# Exploring an antibody interface with a DksA C4-type domain-containing protein

The target is a DksA C4-type domain-containing protein from Methylophaga.

Target sequence: MKASQTARLKLRCPIALGREHNITIPDGWFNLVFEMCEQIEDIAQQINLKKRQRMFLPRIVFIEEHMGRISCDVINSNQDIADIIKKAQMDSVKRCMYCGDTANQFRQGRYLVTCCAKHRRGILG

Starting antibody Fv, with heavy (HC) and light (LC) chains each numbered sequentially: VH: QVQLVQSGAEVKKPGASVKVSCKAFGYTDTFGYVHWVRQAPGQGLEWVGWISPRSGDTRYAQKFQGRVTMTRDTSISTAYMELSRLRSDDTAVYYCARPREFRRSIFGSWGQGTMVTVSS VL: DIQMTQSPSSVSASVGDRVTIACQASQYIDTSVNWYQQRPGKAPQLLIYKASNLHSGVPSRFSGSGSGTDFTLTINSLQPEDFATYYCQQGWTPPWTFGGGTKLEIK

Co-folded model of the target and the binder:
Amino acid sequence: MKASQTARLKLRCPIALGREHNITIPDGWFNLVFEMCEQIEDIAQQINLKKRQRMFLPRIVFIEEHMGRISCDVINSNQDIADIIKKAQMDSVKRCMYCGDTANQFRQGRYLVTCCAKHRRGILG
Amino acid sequence: QVQLVQSGAEVKKPGASVKVSCKAFGYTDTFGYVHWVRQAPGQGLEWVGWISPRSGDTRYAQKFQGRVTMTRDTSISTAYMELSRLRSDDTAVYYCARPREFRRSIFGSWGQGTMVTVSS
Amino acid sequence: DIQMTQSPSSVSASVGDRVTIACQASQYIDTSVNWYQQRPGKAPQLLIYKASNLHSGVPSRFSGSGSGTDFTLTINSLQPEDFATYYCQQGWTPPWTFGGGTKLEIK
């Protein structure tokens, strides 16, 4: 993920990404991750308005690619956040890791990758 | 896809209350919010508030704080908006809307609207 | 609250024309602007979300652009069914706020 993308994401998500975190995702999934984080931030802001203790606010710990899909960990999560993450994960298996176009999963050695037809041809050579 | 059907038009006197319903048909999901948006005759759109069907949590625009109550009955897939101490400037069409997927800020599906007329 | 200033308030155009509608946010909202079409007597319908993404079933003659505070909706080659009122709406921070609308009328 590019430095400009990281800055944009932090600007949008001051609560959810306000503590130390690690984001390592393929470029093609930036829009999916941005939308996922945006929704988590909206929940965090709602909880903050109810004046709960700050230690109970949702915080994103990491977002990464694992086996061709998004993997995200959030402390102080809830069912709404879990559903948001699940939706993003299920969308990521349909989007090319490299460009974000419609894609499918396929096995490459012990790993699963999610690629469009164009990028699959580039990988296989 | 979700279809939203609202209750019928209402005529009220100033000082009364009105309760508008919004029932979801077709694909039902429990994760989205239900928004309420109003439009006075010949005017633009104004967000009133939202309710989470899952938690019952609400948020109201400041203009409506203290006069609006949003509720839901998940057993019949119905959300409600009640507006009290009605004034003539509350005359408007009241829409319910559901977000596109989980995106609370994008109004993907709209009910047909409920005209509320407040006149003496 | 984020104010959305929409211009023009009305425009007259002919079938086949190209029309551009502007929307300005009172603060930075990245690409968090959505556009709705409302035909007379009907509920609004989503056209474009997140500045430039076409909602399912929306004709390709509709396009959106912009980021930050300045956004545009463009309709290429107007059709008779496009004569309606158009609203922008910010999706950055609640409360969700709308522009004042642009009424597109037949010339």

All structures and binding outcomes here are computed predictions, and none has been checked by experiment.

## The HC loops and LC CDR3

Q: What happens with asparagine in place of HC Ser52 and alanine in place of LC Pro94?

A: Predicted binding is improved. Neither original residue keeps a steady contact with the target. HC Asn52, whose amide reaches farther than a serine hydroxyl, hydrogen bonds to target Asp80, while LC Ala94 only grazes target Gln46. The new bond is a plausible reason for the gain, but the effects of the two replacements cannot be separated. Both go into the working design.

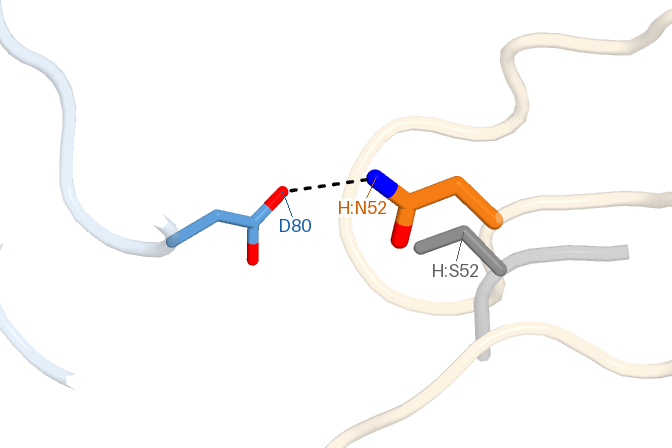
Asparagine (orange) in place of HC Ser52 (gray), with target Asp80 (blue). Here and below, any dashes link polar atoms that lie close in one sampled model; a bond that most other predictions lack is treated as absent in the text.

Q: How does the working design fare with asparagine in place of HC Phe102 and aspartate in place of LC Trp92?

A: It is predicted to bind far worse. HC Phe102 lies against target Asp83, Ile84 and Lys87, and LC Trp92 rests on target Arg12, with which it shares a backbone hydrogen bond. With small polar side chains at both positions, the antibody cannot be placed reliably on the target. Lost aromatic packing is a likely cause, at either site or both, and the pair is dropped.

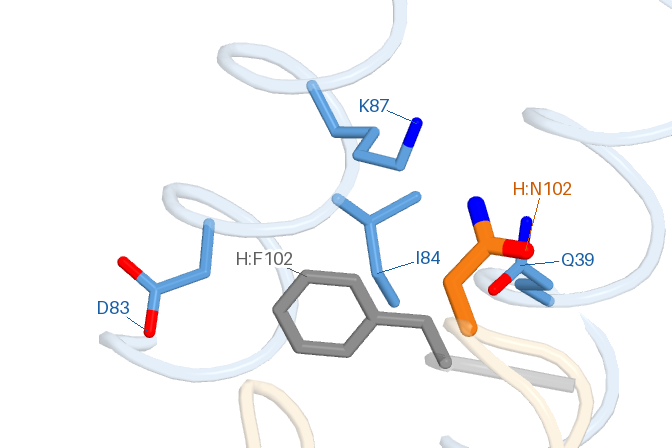
Asparagine in place of HC Phe102, overlaid on the earlier pose with target Gln39, Asp83, Ile84 and Lys87.

Q: What about asparagine in place of HC Asp57?

A: This replacement is predicted to be very harmful. HC Asp57 sits against target Lys50 in the working design and forms a salt bridge with it in the starting one. Asparagine has nearly the same shape but no charge, and it gives no dependable model of the complex. That suggests the negative charge matters, and aspartate stays.

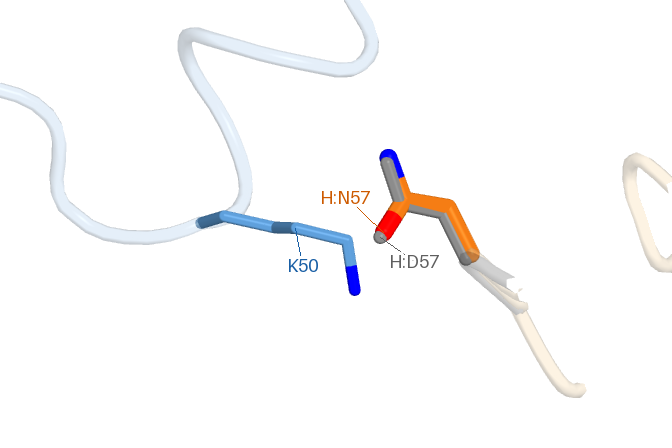
Asparagine in place of HC Asp57, overlaid on the earlier pose with target Lys50.

Q: What does histidine in place of HC Arg103 do?

A: It makes a better predicted binder. The arginine has a salt bridge to target Glu35 and a backbone hydrogen bond to target Gln39. Histidine hydrogen bonds to Glu35 and also packs against it, so a compact polar ring may fit this helix better than a long, flexible cation. Elsewhere, HC Thr58 gains a backbone hydrogen bond to target Gln46, and LC Asp30 settles against target Arg8. Histidine joins the working design.

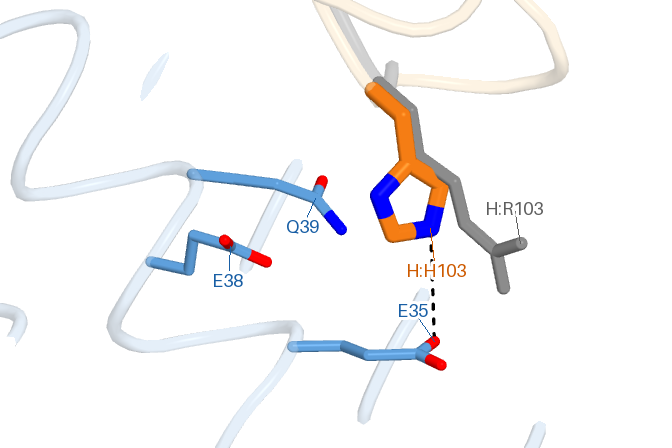
Histidine in place of HC Arg103, with target Glu35, Glu38 and Gln39.

Q: What is the effect of glutamine in place of HC Arg100?

A: Predicted binding is sharply reduced, and the binding orientation becomes uncertain. The contacts do not explain this, since HC Arg100 has no lasting hold on the target. It might support the shape of HC CDR3 or supply useful charge near an acidic surface. Arginine is kept.

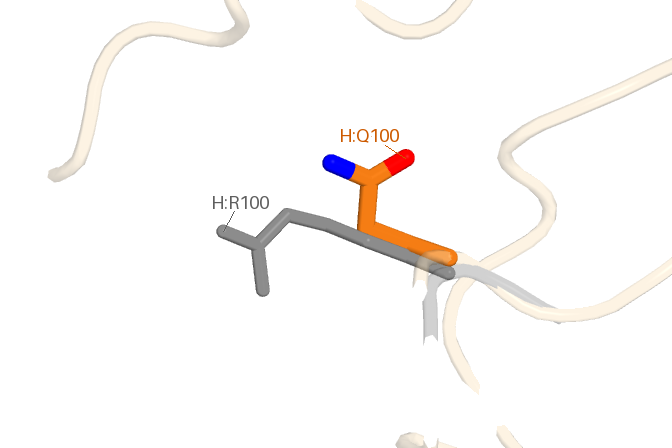
Glutamine in place of HC Arg100, overlaid on the earlier pose.

## The far end of HC CDR2

Q: How does leucine in place of HC Thr58 compare?

A: The design is predicted to bind worse. The threonine's backbone hydrogen bond to target Gln46 gives way to a glancing touch, and LC Asp30 loses its packing on target Arg8. Leucine has the same backbone atoms, so it may act indirectly by shifting the local structure. The working design keeps threonine.

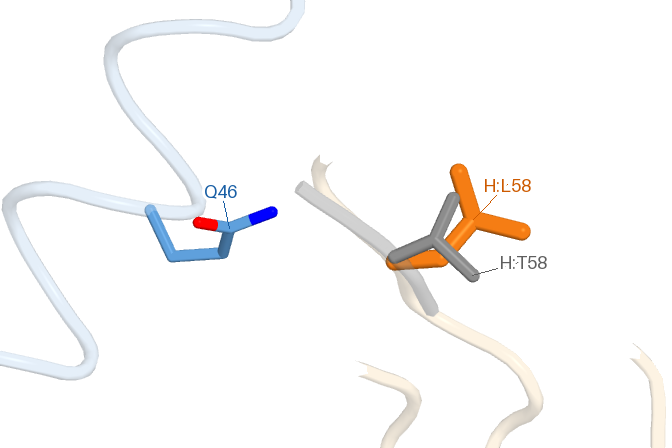
Leucine in place of HC Thr58, with target Gln46.

Q: And lysine in place of HC Arg59?

A: This is a poorer predicted binder. Arginine leans on target Leu49, whereas lysine finds no consistent partner. HC Arg104 gains a salt bridge to target Asp42, but LC Asp30 again stops packing on target Arg8. Since the charge is preserved, arginine's reach or flat guanidinium group may be what counts. Lysine is not adopted.

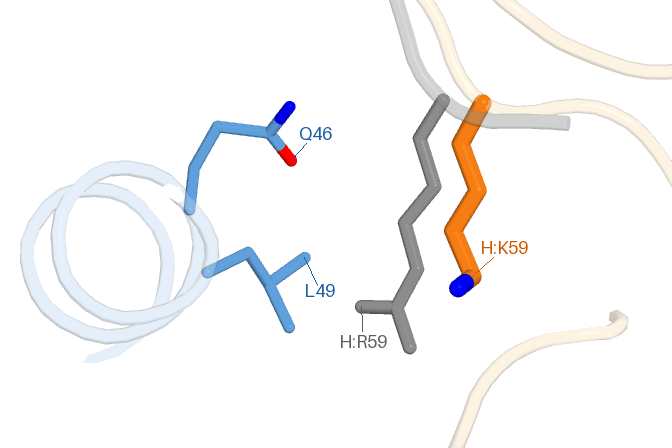
Lysine in place of HC Arg59, with target Gln46 and Leu49.

## LC CDR1, paired with other loops

Q: What comes of tyrosine in place of LC Asp30 and lysine in place of LC Ser32?

A: Together they are predicted to be very harmful, leaving no trustworthy arrangement of the complex. LC Asp30 packs against target Arg8 and forms a salt bridge with it, while LC Ser32 just brushes target Arg12 and Glu38. Removing an acid and adding a base near these arginines probably creates repulsion, and the extra bulk may add crowding. Neither replacement is kept.

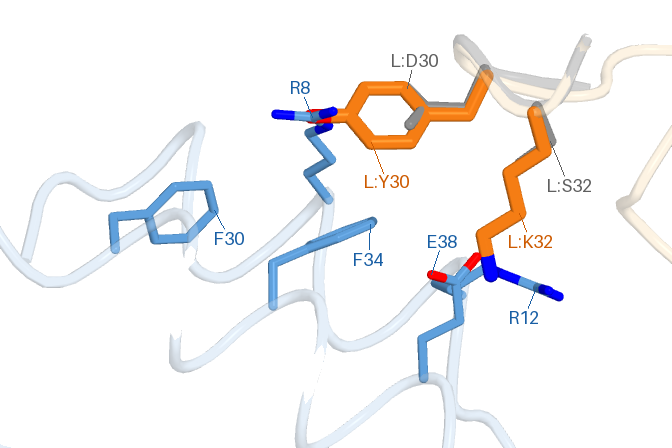
Tyrosine in place of LC Asp30 and lysine in place of LC Ser32, overlaid on the earlier pose with target Arg8, Arg12, Phe30, Phe34 and Glu38.

Q: What about glutamate in place of HC Arg54 with tryptophan in place of LC Tyr28?

A: Predicted binding is greatly reduced, and no clear binding mode emerges. HC Arg54 lies along target Gln79 and Asp80 and forms salt bridges to Asp80 and Asp83, so glutamate would face like charges. LC Tyr28 rests on target Leu11, where a larger ring might fit differently. The charge reversal is the more obvious suspect, though it is not tested alone. Both are set aside.

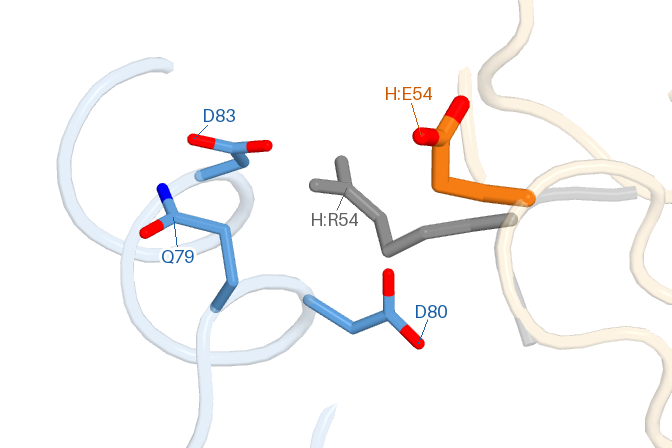
Glutamate in place of HC Arg54, overlaid on the earlier pose with target Gln79, Asp80 and Asp83.

Q: How do tryptophan in place of LC Asp30 and glutamate in place of LC Trp92 fare?

A: The design is a much poorer predicted binder, with no reliable placement on the target. It gives up both the acid that pairs with target Arg8 and the ring that covers target Arg12. Glutamate could in principle pair with an arginine, but the acid and the ring do not appear interchangeable between these sites. The working design stands.

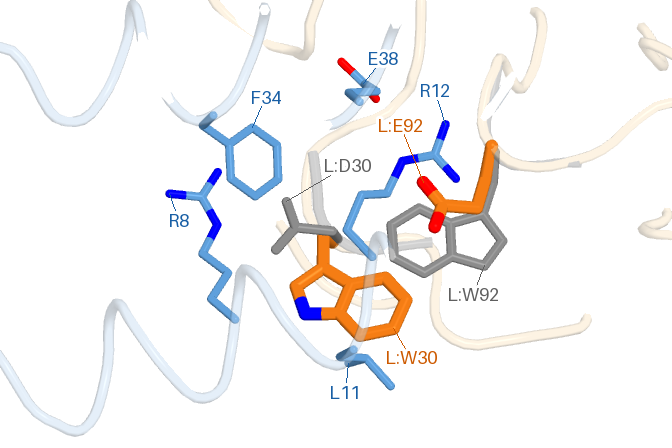
Tryptophan in place of LC Asp30 and glutamate in place of LC Trp92, overlaid on the earlier pose with target Arg8, Leu11, Arg12, Phe34 and Glu38.

## The middle of HC CDR3

Q: What does tyrosine in place of HC Phe102 change?

A: Predicted binding is essentially unchanged. Phenylalanine packs against target Asp83, Ile84 and Lys87, and tyrosine retains only the Lys87 contact. HC Asp57 also loses its packing on target Lys50, and HC Thr58 its bond to target Gln46. These losses seem to cost little, perhaps because an aromatic ring remains in place. Phenylalanine stays.

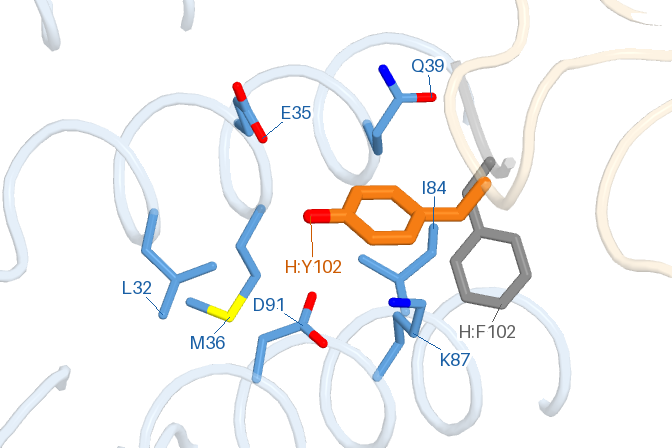
Tyrosine in place of HC Phe102, with target residues including Glu35, Gln39, Ile84 and Lys87.

Q: What happens with leucine in place of HC Arg104?

A: The design is predicted to bind far better. Arginine lies against target Asp42 and Ile43, without a steady salt bridge in the working design. Leucine sits against target Asp42 and Gln46, and HC Tyr33 now packs on target Ile43 and Asp80 and hydrogen bonds to Asp80. The shorter, nonpolar side chain may be easier to bury and may let that tyrosine move in.

HC Asp57 loses its packing and salt bridge with target Lys50, and HC Thr58 loses its bond to target Gln46, so those contacts appear dispensable in this arrangement. Leucine enters the working design.

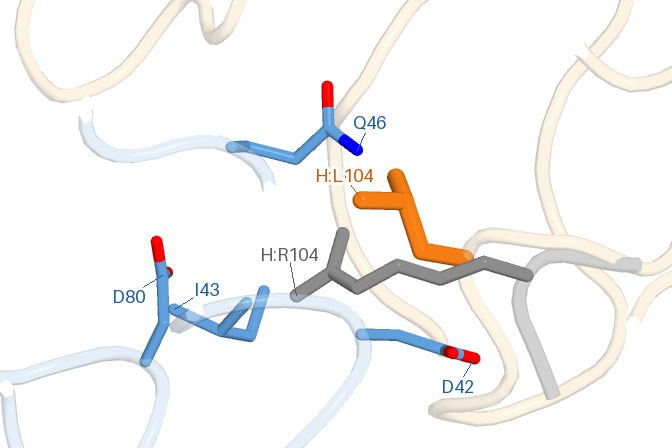
Leucine in place of HC Arg104, with target Asp42, Ile43, Gln46 and Asp80.

## Across the LC loops

Q: What is the effect of valine in place of LC Lys50?

A: It is predicted to be very harmful. The lysine forms a salt bridge with target Glu38, which short, uncharged valine cannot do, and the complex no longer takes a convincing form. This charge pair probably helps anchor the LC, and lysine remains.

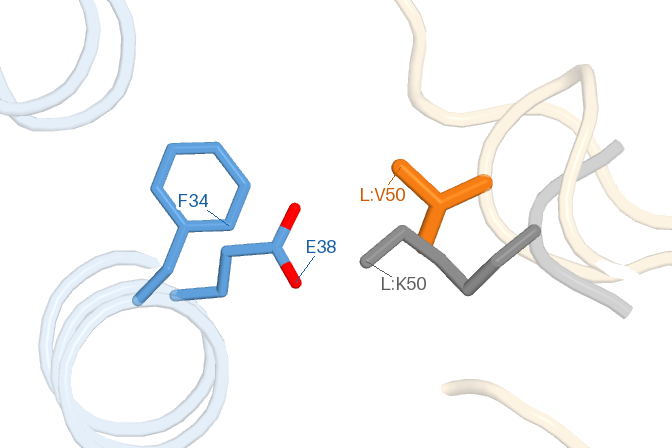
Valine in place of LC Lys50, with target Phe34 and Glu38.

Q: How about serine in place of LC Ala94?

A: The replacement is predicted to be harmless, with no clear gain. Alanine skims target Gln45 and Gln46, while serine hydrogen bonds to Gln46. That bond may only repay the cost of taking polar groups away from water. Alanine is carried forward.

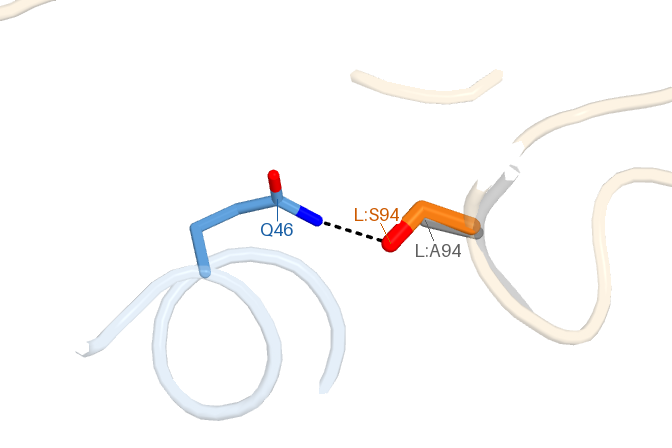
Serine in place of LC Ala94, with target Gln46.

Q: What does tyrosine in place of LC Ser32 do?

A: Predicted binding is strongly reduced. Serine hardly reaches target Arg12 and Glu38, whereas tyrosine packs against both and hydrogen bonds to Glu38, so the contacts alone do not account for the drop. A large side chain may crowd this polar patch, which would also fit the earlier design with lysine here. Serine is retained.

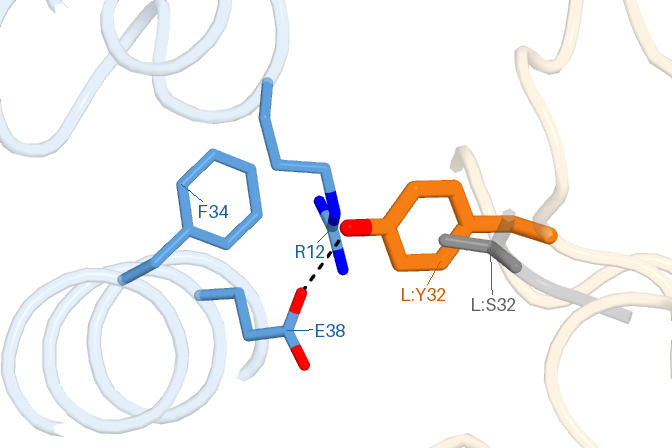
Tyrosine in place of LC Ser32, with target Arg12, Phe34 and Glu38.

Q: What happens with aspartate in place of LC Trp92 on its own?

A: The design is predicted to bind much worse, and its position on the target is unresolved. Tryptophan now covers target Leu11 and Arg12 and keeps its backbone hydrogen bond to Arg12. With this replacement isolated, the broad ring looks more valuable than a charge complementary to arginine, in line with both paired designs that put an acid here. Tryptophan stays.

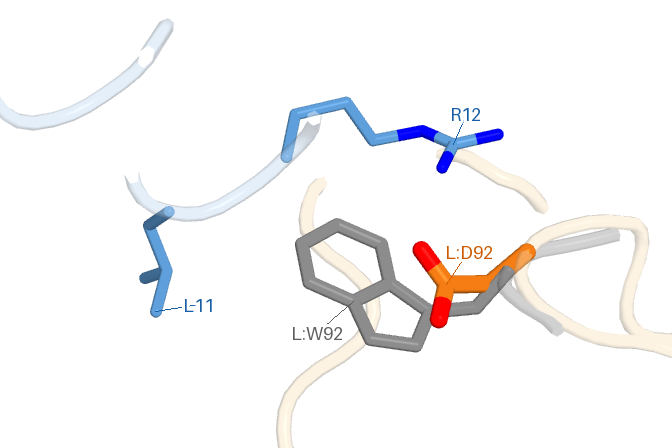
Aspartate in place of LC Trp92, overlaid on the earlier pose with target Leu11 and Arg12.

## HC CDR2 and CDR3 together

Q: How do glycine in place of HC Arg59 and valine in place of HC Phe102 fare?

A: They give a far poorer predicted binder. In the working design, HC Arg59 hydrogen bonds to the backbone of target Gln46 and rests on target Asn48; glycine only brushes target Gln46 and Leu49. Valine meets target Gln39 instead of the Asp83, Ile84 and Lys87 patch.

New contacts appear between HC Trp47 and target Leu49, HC Leu104 and target Ile43, and LC Ala94 and target Gln45. Meanwhile, HC Tyr33 leaves target Ile43 and HC His103 loses its hydrogen bond to target Gln39. The interface seems to shift around the smaller side chains, though neither can be blamed alone. Both replacements are discarded.

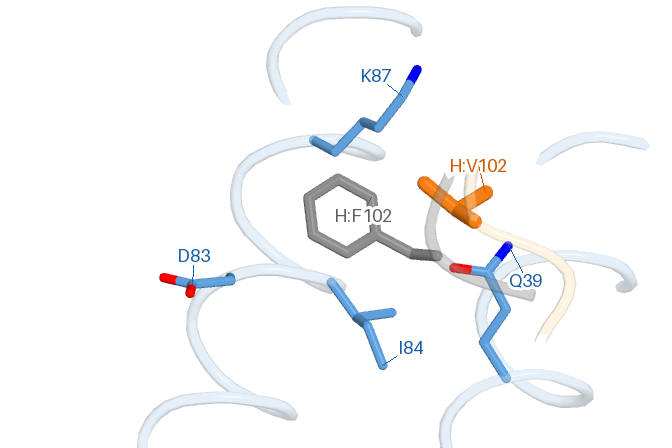
Valine in place of HC Phe102, with target Gln39, Asp83, Ile84 and Lys87.

## The whole interface

The best design has asparagine in place of HC Ser52, histidine in place of HC Arg103, leucine in place of HC Arg104 and alanine in place of LC Pro94. It is predicted to bind far better than the starting antibody, and its interface is modelled with confidence.

Final sequence: VH: QVQLVQSGAEVKKPGASVKVSCKAFGYTDTFGYVHWVRQAPGQGLEWVGWINPRSGDTRYAQKFQGRVTMTRDTSISTAYMELSRLRSDDTAVYYCARPREFHLSIFGSWGQGTMVTVSS VL: DIQMTQSPSSVSASVGDRVTIACQASQYIDTSVNWYQQRPGKAPQLLIYKASNLHSGVPSRFSGSGSGTDFTLTINSLQPEDFATYYCQQGWTAPWTFGGGTKLEIK

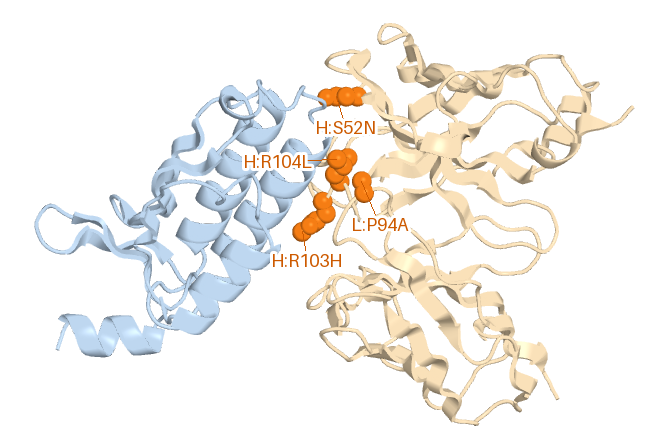
The final complex, with the target pale blue, the binder pale orange and side chains that differ from the start as orange spheres.

Along the target helix from Glu35 to Gln46, the predictions favor compact side chains over arginine in two places: histidine at HC 103 against Glu35 and Gln39, and especially leucine at HC 104 against Asp42 and Gln46. Near that helix's end, arginine at HC 59 is preferred to lysine.

On the target helix from Gln79 to Lys87, they favor an aromatic ring at HC 102. The best design also meets target Asp80 with hydrogen bonds from HC Tyr33 and Asn52, and pairs HC Arg54 with target Asp80 and Asp83, although no design isolates these contributions.

On the LC side, they favor tryptophan at 92 over target Leu11 and Arg12, lysine at 50 opposite target Glu38, a small residue at 32 and, on the evidence of paired replacements, aspartate at 30 beside target Arg8. LC 94 accepts alanine or serine.

The predictions argue against shrinking the aromatic anchors, adding bulk at LC 32, or removing the charge of LC Lys50, HC Asp57 or HC Arg100, even though that arginine makes no steady contact with the target.